# Reading the interface of a minibinder for a TetR family protein

The starting design is a 65-residue minibinder with two helices joined by a loop. Its target is a TetR family transcriptional regulator C-terminal domain-containing protein from Streptomyces, possibly just one domain of it. Nothing here has been assayed: structures and effects on binding alike are model predictions.

Target sequence: MDSFAALHQWADSYIASQDMLRGGCTFGSLAAEVVKAEPSHRDAVADGFERWQALFRRGLSKMRERGELRPEADPAALAHLLTAAFQGGALLDQAAEDSTPLRDALYGALAYIESLAVEG

Starting binder: MTEEEKQELIEKMTKKIFAEMKEIREKMEEVLAEEGVEGAPEKLLALIQQMFEDLEALVEVFFNN

In silico complex, binder last:
């Protein structure tokens, strides 16, 4: 499985699972409310988001090292884009009870990452 | 391992992870209904941390890190 295909497969698996996961408050909204209610938890929540996006950053860095992404690609910025698209898309999916906003957000982020592929 | 066997393993792993996420979400809803955010922020933080573990596990199924 190549790296771009792996990213697409990850996104597709999550989109397909939304009927099972939809309901109640969104994960990101709850995290924000917990920090508001107990500010001493801010670092623990921030660390969770950092650990999660760091997996994308590390993988994207390896793709650039292998020559799959252009040298000017910024893995940290791309990881932020992916995780923001995930969280914002999940919020809109929950509100609409429809996976279209999540799919559009994730595929848009993936299309941008693919635009930084080394042309063969 | 054949490509068919690898795909079956991926499907099994992701189904398990999503089932765990569903259970965590249900526990979050129970805490919210019984105590609210301000009544049980520590319980909710623990569940948030469990959710991050599953989000990380899901990335690792597909993306070699």
């Amino acid at each position: 499985m190549d790296s771009f295909a792996a990213l697409h497969q990850w996104a597709d698996s999550y989109i397909a699972s939304q009927d099972m996961l939809r309901g109640g408050c969104t994960f990101g909204s709850l995290a924000a409310e917990v920090v508001k209610a107990e500010p001493s938890h801010r670092d623990a929540v921030a660390d969770g988001f950092e650990r999660w996006q760091a997996l994308f950053r590390r993988g994207l860095s390896k793709m650039r090292e292998r020559g799959e992404l252009r040298p000017e690609a910024d893995p940290a910025a791309l990881a932020h884009l992916l995780t923001a698209a995930f969280q914002g898309g999940a919020l809109l999916d929950q509100a609409a009870e429809d996976s279209t906003p999540l799919r559009d957000a994730l595929y848009g982020a993936l299309a941008y990452i693919e635009s930084l592929a080394v042309e063969g | 391992m054949t490509e068919e066997e690898k795909q079956e393993l991926i499907e099994k792993m992701t189904k398990k992870i999503f089932a765990e996420m569903k259970e965590i979400r249900e526990k979050m809803e129970e805490v919210l209904a019984e105590e609210g955010v301000e009544g049980a922020p520590e319980k909710l933080l623990a569940l948030i941390q469990q959710m991050f573990e599953d989000l990380e596990a899901l990335v690792e199924v597909f993306f070699n890190n």

The binder's first helix rests Phe18 against target Ser13, Tyr14, Ser17, Met20 and Leu21, while its Arg25 hydrogen-bonds to the target backbone. Its second helix lays mostly nonpolar side chains along a surface that includes target Val34, Leu30, Phe27, Trp52 and Trp10.

Each mutant carries replacements in the binder and is compared with the current lead, initially the starting design.

## p.Glu56Met + p.Leu58Val

Does p.Glu56Met + p.Leu58Val make the binder stick better to the target?

Prediction: Yes, binding improves, and this mutant becomes the current lead. In the second helix, Met56 gives up glutamate's salt bridge to target Arg51 but packs against Arg51, Trp52 and Leu55, largely greasy surroundings that plausibly suit methionine. Binder Glu53 takes over the salt bridge. Position 58 shifts from target Trp10 to Tyr14. Neither replacement can be credited alone.

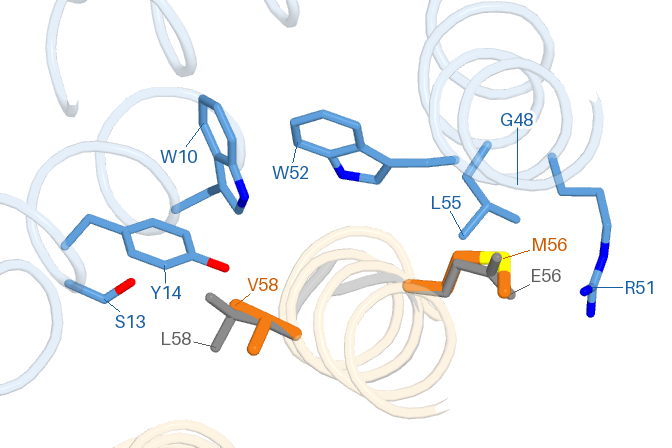
Binder p.Glu56Met + p.Leu58Val near target Tyr14, Arg51, Trp52 and Leu55, with old side chains gray, new ones orange and target residues blue. In every panel, a dashed line is a polar contact in that particular model; some don't hold up in repeat predictions, and the text doesn't count them.

## p.Phe52Lys + p.Phe62Leu

Does p.Phe52Lys + p.Phe62Leu improve complementarity at the interface?

Prediction: No, binding worsens sharply, and the mutant cannot be placed reliably on the target. In the current lead, Phe52 lies against target Phe27, Gly48 and Phe49, and Phe62 against Gln9, Trp10 and Ser13. Burying lysine's charge among aromatic rings is a likely cost, though losing the ring at 62 may contribute.

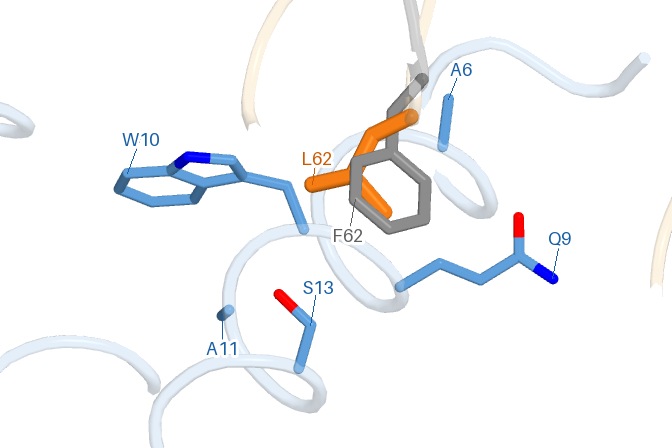
Binder p.Phe62Leu, overlaid on the earlier design's pose, near target Gln9, Trp10 and Ser13.

## p.Met28Val + p.Glu53Asp

Can I order p.Met28Val + p.Glu53Asp without worrying about losing binding?

Prediction: No, binding likely drops a long way. In the first helix, Met28 reaches target Cys25, Phe27 and Leu30, whereas the shorter valine reaches only Leu30. Binder Leu32 also loses Leu30, and Glu29 its hydrogen bond to the target Gly24 backbone. Asp53 keeps the salt bridge to target Arg51, so thinner packing around 28 seems the likelier cause.

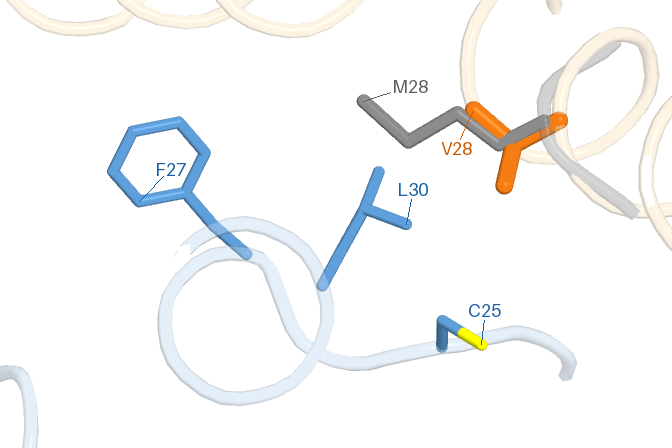
Binder p.Met28Val near target Cys25, Phe27 and Leu30.

## p.Arg25Ser + p.Leu32Ala

Would p.Arg25Ser + p.Leu32Ala give a tighter binder?

Prediction: No, binding is far worse, with no dependable bound structure. In the current lead, Arg25 hydrogen-bonds to the backbone of target Met20, Gly23 and Cys25, while Leu32 covers Cys25 and Leu30. Shortening both side chains may leave the first helix too little grip.

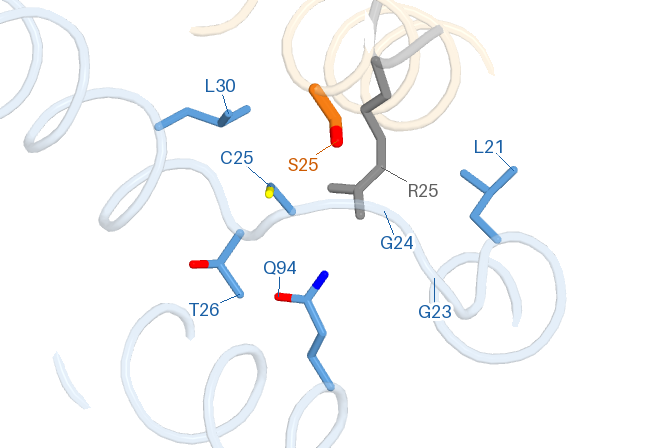
Binder p.Arg25Ser near target Gly23, Gly24 and Cys25.

## p.Arg25Lys + p.Ile48Thr

Does p.Arg25Lys + p.Ile48Thr fit the target surface better?

Prediction: No, binding worsens greatly. Lys25 still hydrogen-bonds to the target backbone, at Leu21, Gly23 and Cys25. In the second helix, Ile48 sits among target Phe27, Leu30, Ala31 and Val34, but threonine retains only Phe27, and binder Leu44 loses Leu30 too. A smaller, polar side chain probably fills this hydrophobic patch poorly.

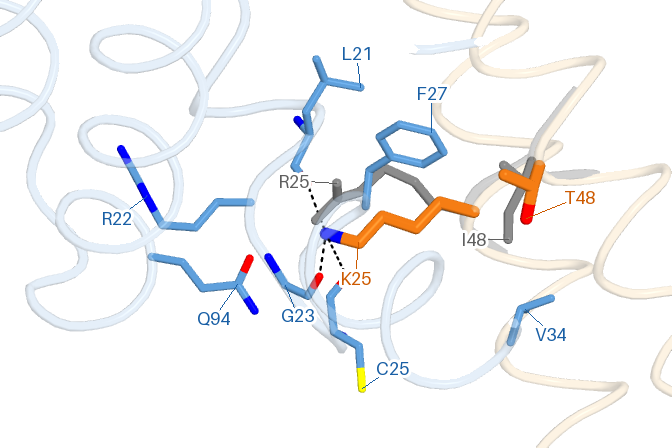
Binder p.Arg25Lys + p.Ile48Thr near target Leu21, Gly23, Cys25, Phe27 and Val34.

## p.Arg25Glu + p.Glu42Lys

Is p.Arg25Glu + p.Glu42Lys safe to order if I want to keep binding?

Prediction: No, binding likely falls steeply. Glu25 merely rests on target Gly24, without arginine's backbone hydrogen bonds, and binder Glu29 loses its bond to Gly24. Position 42 only grazes target His41 with either charge. A carboxylate facing backbone carbonyl oxygens is a plausible source of the penalty.

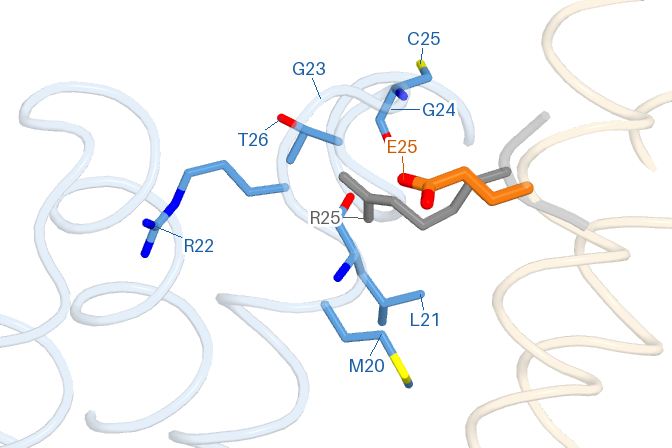
Binder p.Arg25Glu near target Met20, Gly23, Gly24 and Cys25.

## p.Leu55His + p.Asn64Glu

Does p.Leu55His + p.Asn64Glu strengthen the binder's hold?

Prediction: Yes, binding improves, and both replacements enter the current lead. His55 keeps leucine's contacts with target Phe27, Trp52 and Phe86, and adds packing and a hydrogen bond to Tyr14. A ring with polar nitrogens seems well matched to an aromatic pocket offering a hydroxyl. Glu64, in the previously unengaged tail, just brushes target Lys62, so histidine is the likelier contributor.

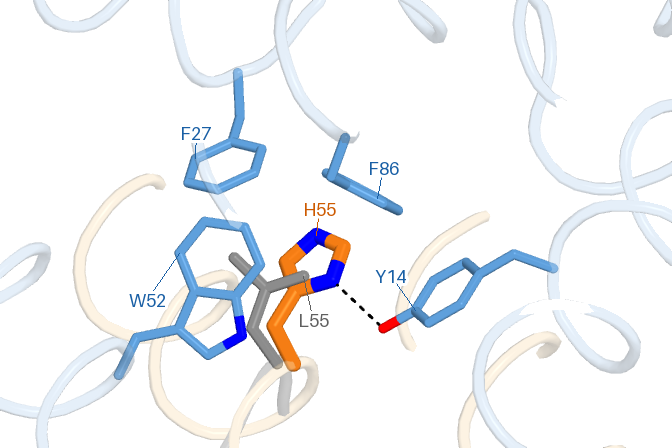
Binder p.Leu55His among target Tyr14, Phe27, Trp52 and Phe86.

## p.Glu60Leu + p.Asn65Met

Does p.Glu60Leu + p.Asn65Met make the two surfaces more complementary?

Prediction: No, binding is essentially unchanged, so the current lead stays. Leu60 touches target Leu55 just as glutamate does. The terminal Met65 finds target Arg58 and Gly59, where asparagine has no lasting partner, but packing by a presumably mobile chain end may be worth little.

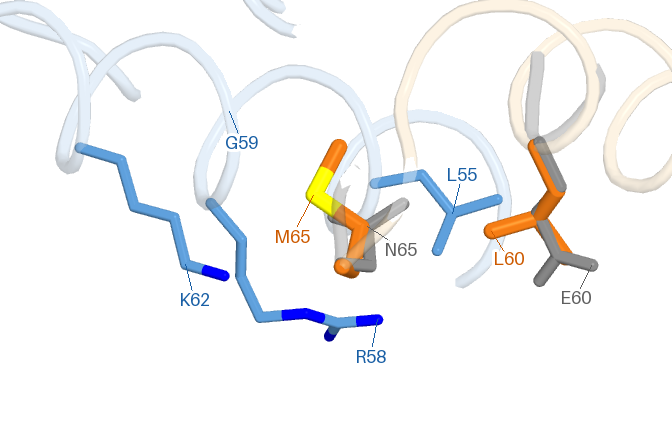
Binder p.Glu60Leu + p.Asn65Met near target Leu55, Arg58 and Gly59.

## p.Arg25Ile + p.Glu38Trp

Can I order p.Arg25Ile + p.Glu38Trp without risking binding?

Prediction: Yes, binding should hold steady, though the mutant is not carried forward. In the current lead, Arg25 hydrogen-bonds to the target Leu21 backbone; isoleucine packs on Leu21 and Gly24 instead. In the binder's loop, Trp38 lies against target Lys36 and Ala37, where glutamate only skims Ala37. Added packing may offset the lost bond.

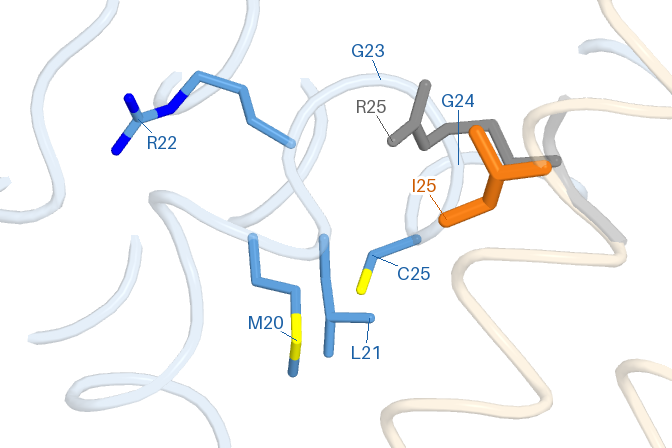
Binder p.Arg25Ile near target Leu21 and Gly24.

## p.Phe18Arg + p.His55Phe

Does p.Phe18Arg + p.His55Phe help the binder stick?

Prediction: No, binding is much worse, and no trustworthy arrangement emerges. Arginine brings charge to the spot where Phe18 packs against target Tyr14, Met20 and their neighbours. Phenylalanine at 55 is bulkier than histidine and cannot repeat its hydrogen bond to Tyr14. Either change could be responsible.

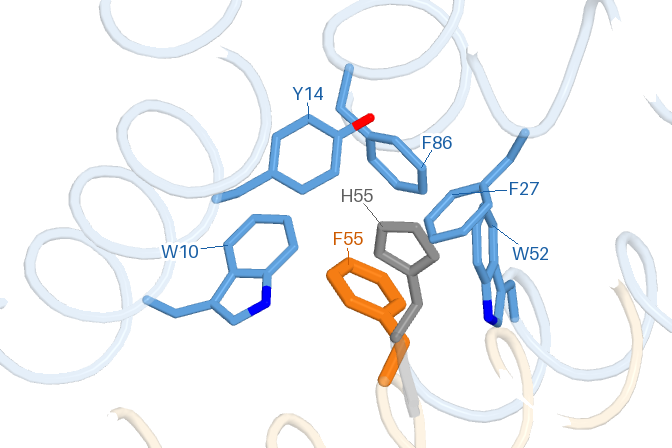
Binder p.His55Phe among target Tyr14, Phe27, Trp52 and Phe86.

## p.Phe52Val + p.Val58Phe

Does p.Phe52Val + p.Val58Phe improve the fit at the interface?

Prediction: No, binding stays about level, and the current lead is kept. Val52 retains target Phe27 and Gly48 but loses Phe49 and Trp52. Phe58 extends valine's contact with target Tyr14 to Trp10 and Ser13. The effects may cancel. Together with the lysine mutant, this suggests that nonpolar character matters more than a ring at 52.

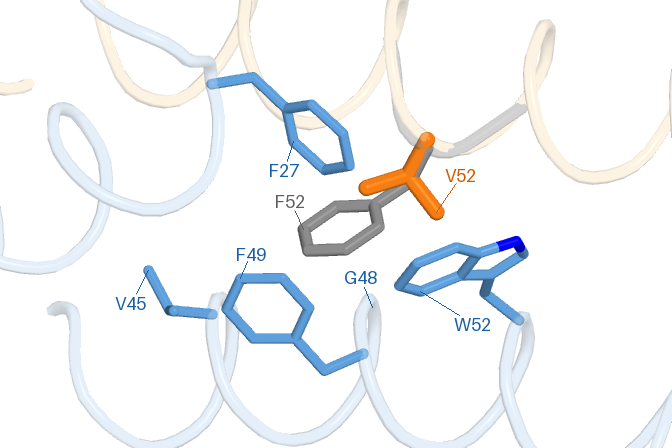
Binder p.Phe52Val near target Phe27, Gly48, Phe49 and Trp52.

## p.Leu44Tyr + p.Leu45His

Could I order p.Leu44Tyr + p.Leu45His and count on keeping binding?

Prediction: No, binding likely drops severely, and the mutant's position on the target is uncertain. Early in the second helix, Leu44 normally meets target Leu30 and Val34, and Leu45 meets His41 and Ala44. Rigid, more polar rings may not fit where these leucines do.

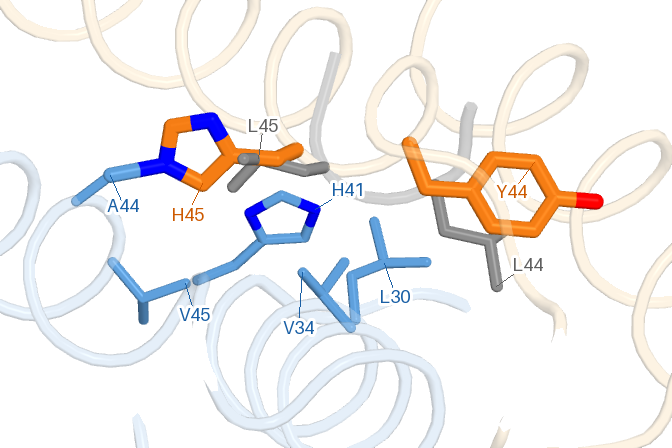
Binder p.Leu44Tyr + p.Leu45His near target Leu30, Val34, His41 and Ala44.

## p.Glu29Tyr + p.Leu44Ile

Is p.Glu29Tyr + p.Leu44Ile a stronger binder?

Prediction: No, binding is worse. Tyr29 finds no stable partner, giving up glutamate's packing and backbone hydrogen bond at target Gly24. Ile44 keeps target Val34 but loses Leu30. Isoleucine branches closer to the backbone than leucine, so shape may matter here, although the two losses cannot be separated.

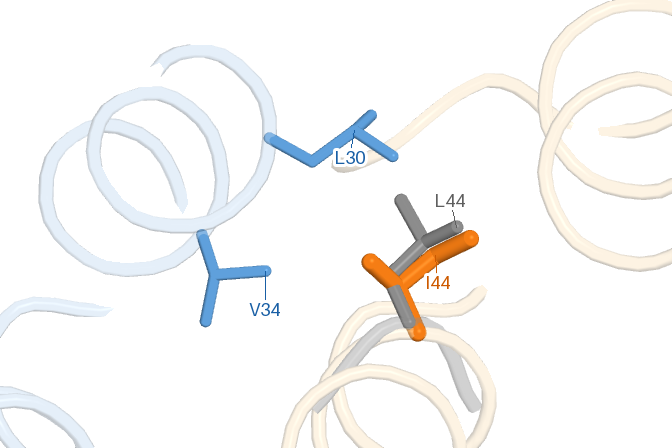
Binder p.Leu44Ile near target Leu30 and Val34.

## p.Glu42Gln + p.Val59Ser

Does p.Glu42Gln + p.Val59Ser match the target more closely?

Prediction: No, binding worsens. Position 42 remains marginal beside target His41. Val59 packs on target Leu55 and Phe56; serine keeps Phe56, loses Leu55 and hydrogen-bonds to Trp10 and Trp52. Those bonds probably fail to repay the lost packing and the cost of taking a hydroxyl out of water.

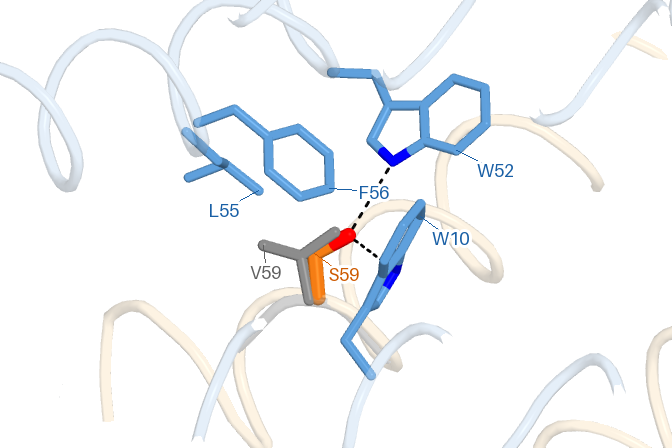
Binder p.Val59Ser among target Trp10, Trp52, Leu55 and Phe56.

## p.Pro41Thr + p.Phe62His

Can I order p.Pro41Thr + p.Phe62His without worrying about weaker binding?

Prediction: Yes, binding should improve, and this becomes the current lead. Thr41 keeps proline's contact with target Glu38 and adds a hydrogen bond to His41. His62 loses target Ala6 and Ser13 but stays on Gln9 and Trp10, now hydrogen-bonding to Gln9. Binder Val59 also gains Trp10. Both replacements find polar partners at the ends of the second helix, and either may drive the gain.

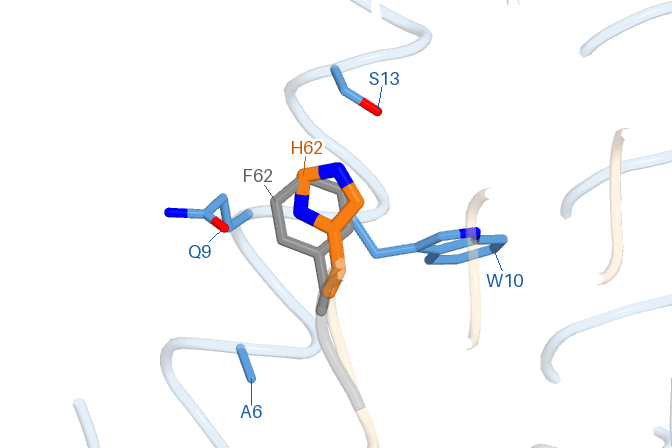
Binder p.Phe62His near target Ala6, Gln9, Trp10 and Ser13.

## p.Arg25Gln + p.Glu29Asp

Does p.Arg25Gln + p.Glu29Asp make the binder hold on more tightly?

Prediction: No, binding stays roughly where it is, and the current lead stands. Arg25 now bonds to the backbone of target Asp19, Met20 and Arg22; glutamine bonds instead to the Gly24 backbone and Thr26. The shorter Asp29 loses target Gly24. Gln25 may compensate by taking over that contact.

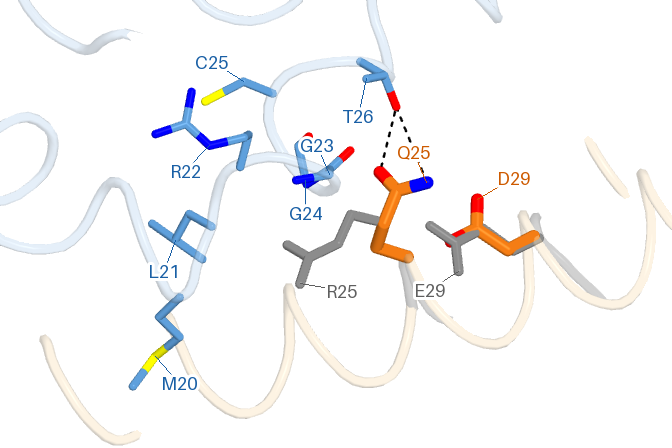
Binder p.Arg25Gln + p.Glu29Asp near target Met20, Arg22, Gly24 and Thr26.

## p.Gln7Tyr + p.Arg25Trp

Does p.Gln7Tyr + p.Arg25Trp improve interface complementarity?

Prediction: No, binding is about the same, so neither replacement is kept. Early in the first helix, Tyr7 swaps a hydrogen bond to target Gln9 for packing, and binder His62 also loses its bond to Gln9. Trp25 rests on target Gly23 and Gly24 without arginine's hydrogen bonds, while binder Phe18 and Met21 gain target Leu21. Packing again appears able to stand in for polar contacts.

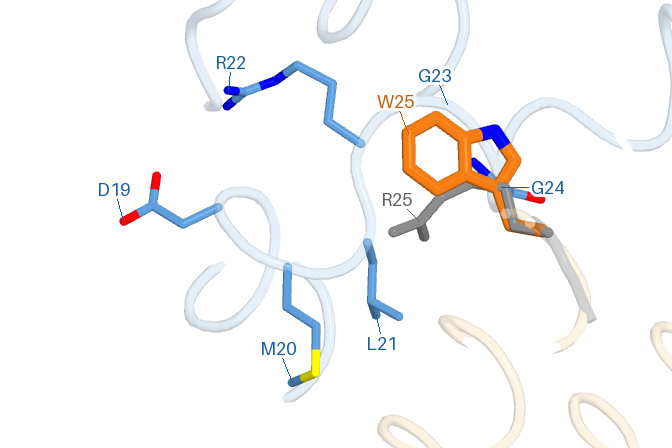
Binder p.Arg25Trp near target Met20, Gly23 and Gly24.

## p.Glu53Tyr + p.Glu60Phe

Is it safe to order p.Glu53Tyr + p.Glu60Phe?

Prediction: Yes, binding should hold steady, with no change of lead. Neither ring settles on the target, so Glu53's salt bridge to target Arg51 and Glu60's contact with target Leu55 disappear. Both seem dispensable, although extra packing by binder Phe18 and Met21 on target Leu21 may mask a cost.

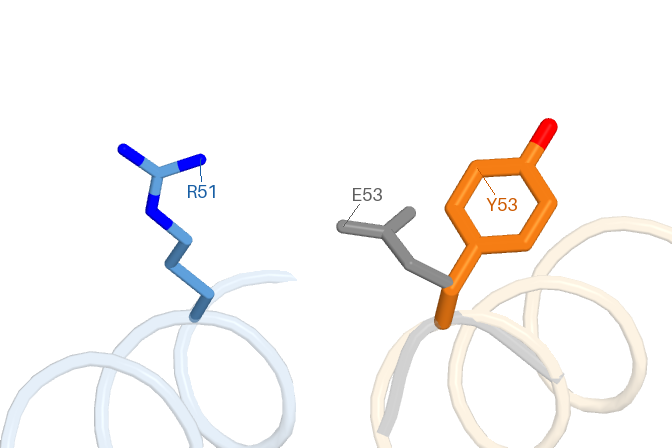
Binder p.Glu53Tyr near target Arg51.

## p.Phe18Tyr + p.Glu60Lys

Does p.Phe18Tyr + p.Glu60Lys make the binder stick better?

Prediction: No, binding is far worse. Tyr18 preserves phenylalanine's packing and adds a hydrogen bond to the target Ser13 backbone, while Lys60 still touches target Leu55. Elsewhere, binder Gln7, Arg25 and Val59 lose target Gln9, Asp19 and Trp10, respectively. The local contacts do not explain so large a drop; the hydroxyl may nudge the binder out of position, or the charge reversal may be costly.

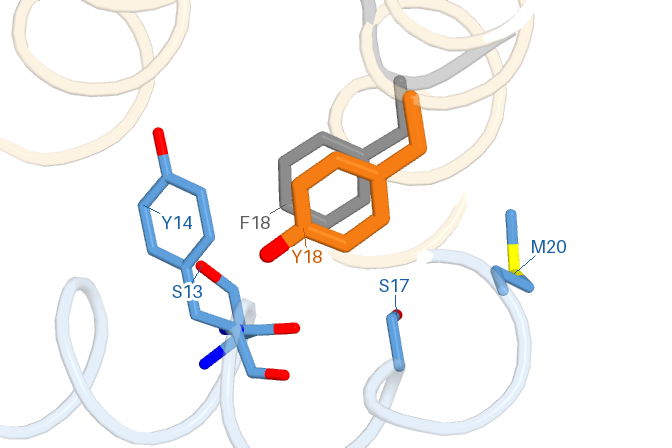
Binder p.Phe18Tyr near target Ser13, Tyr14, Ser17 and Met20.

## The best design

The best design carries p.Pro41Thr + p.Leu55His + p.Glu56Met + p.Leu58Val + p.Phe62His + p.Asn64Glu. It is predicted to bind far better than the starting design, and its interface is modelled with confidence.

Final binder: MTEEEKQELIEKMTKKIFAEMKEIREKMEEVLAEEGVEGATEKLLALIQQMFEDHMAVVEVHFEN

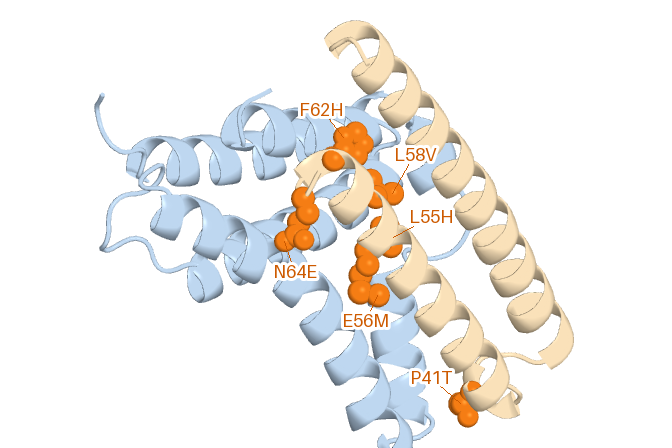
The whole final complex, with the target pale blue, the binder pale orange and side chains that differ from the start shown as orange spheres.

## What this target wants

The predictions favor a hydrophobic core, although paired replacements make each position's role an inference. Binder Met28, Leu32, Leu44 and Ile48 surround target Leu30, with Leu45 alongside. Phe18 covers target Tyr14 and Met20, and Val59 and Phe63 cover Phe56. Methionine suits binder position 56, while 52 and 58 accept a joint exchange of nonpolar sizes.

Polar groups are favored where they add a hydrogen bond while keeping the main packing: binder His55 with target Tyr14, Thr41 with target His41, and His62 with target Gln9. Position 25 is more permissive, accepting isoleucine, glutamine or tryptophan in the pairings tried, though none of those mutants beats arginine. Extra hydrophobic bulk at 38, 53, 60 or 65 brings no predicted gain.

The predictions disfavor shrinking binder positions 28 and 32, small polar residues at 48 and 59, rings at 44 and 45, positive charge at 18 or 52, and glutamate at 25. Even tyrosine at 18 is suspect, so a new hydrogen bond is not enough reason to disturb a well-packed side chain.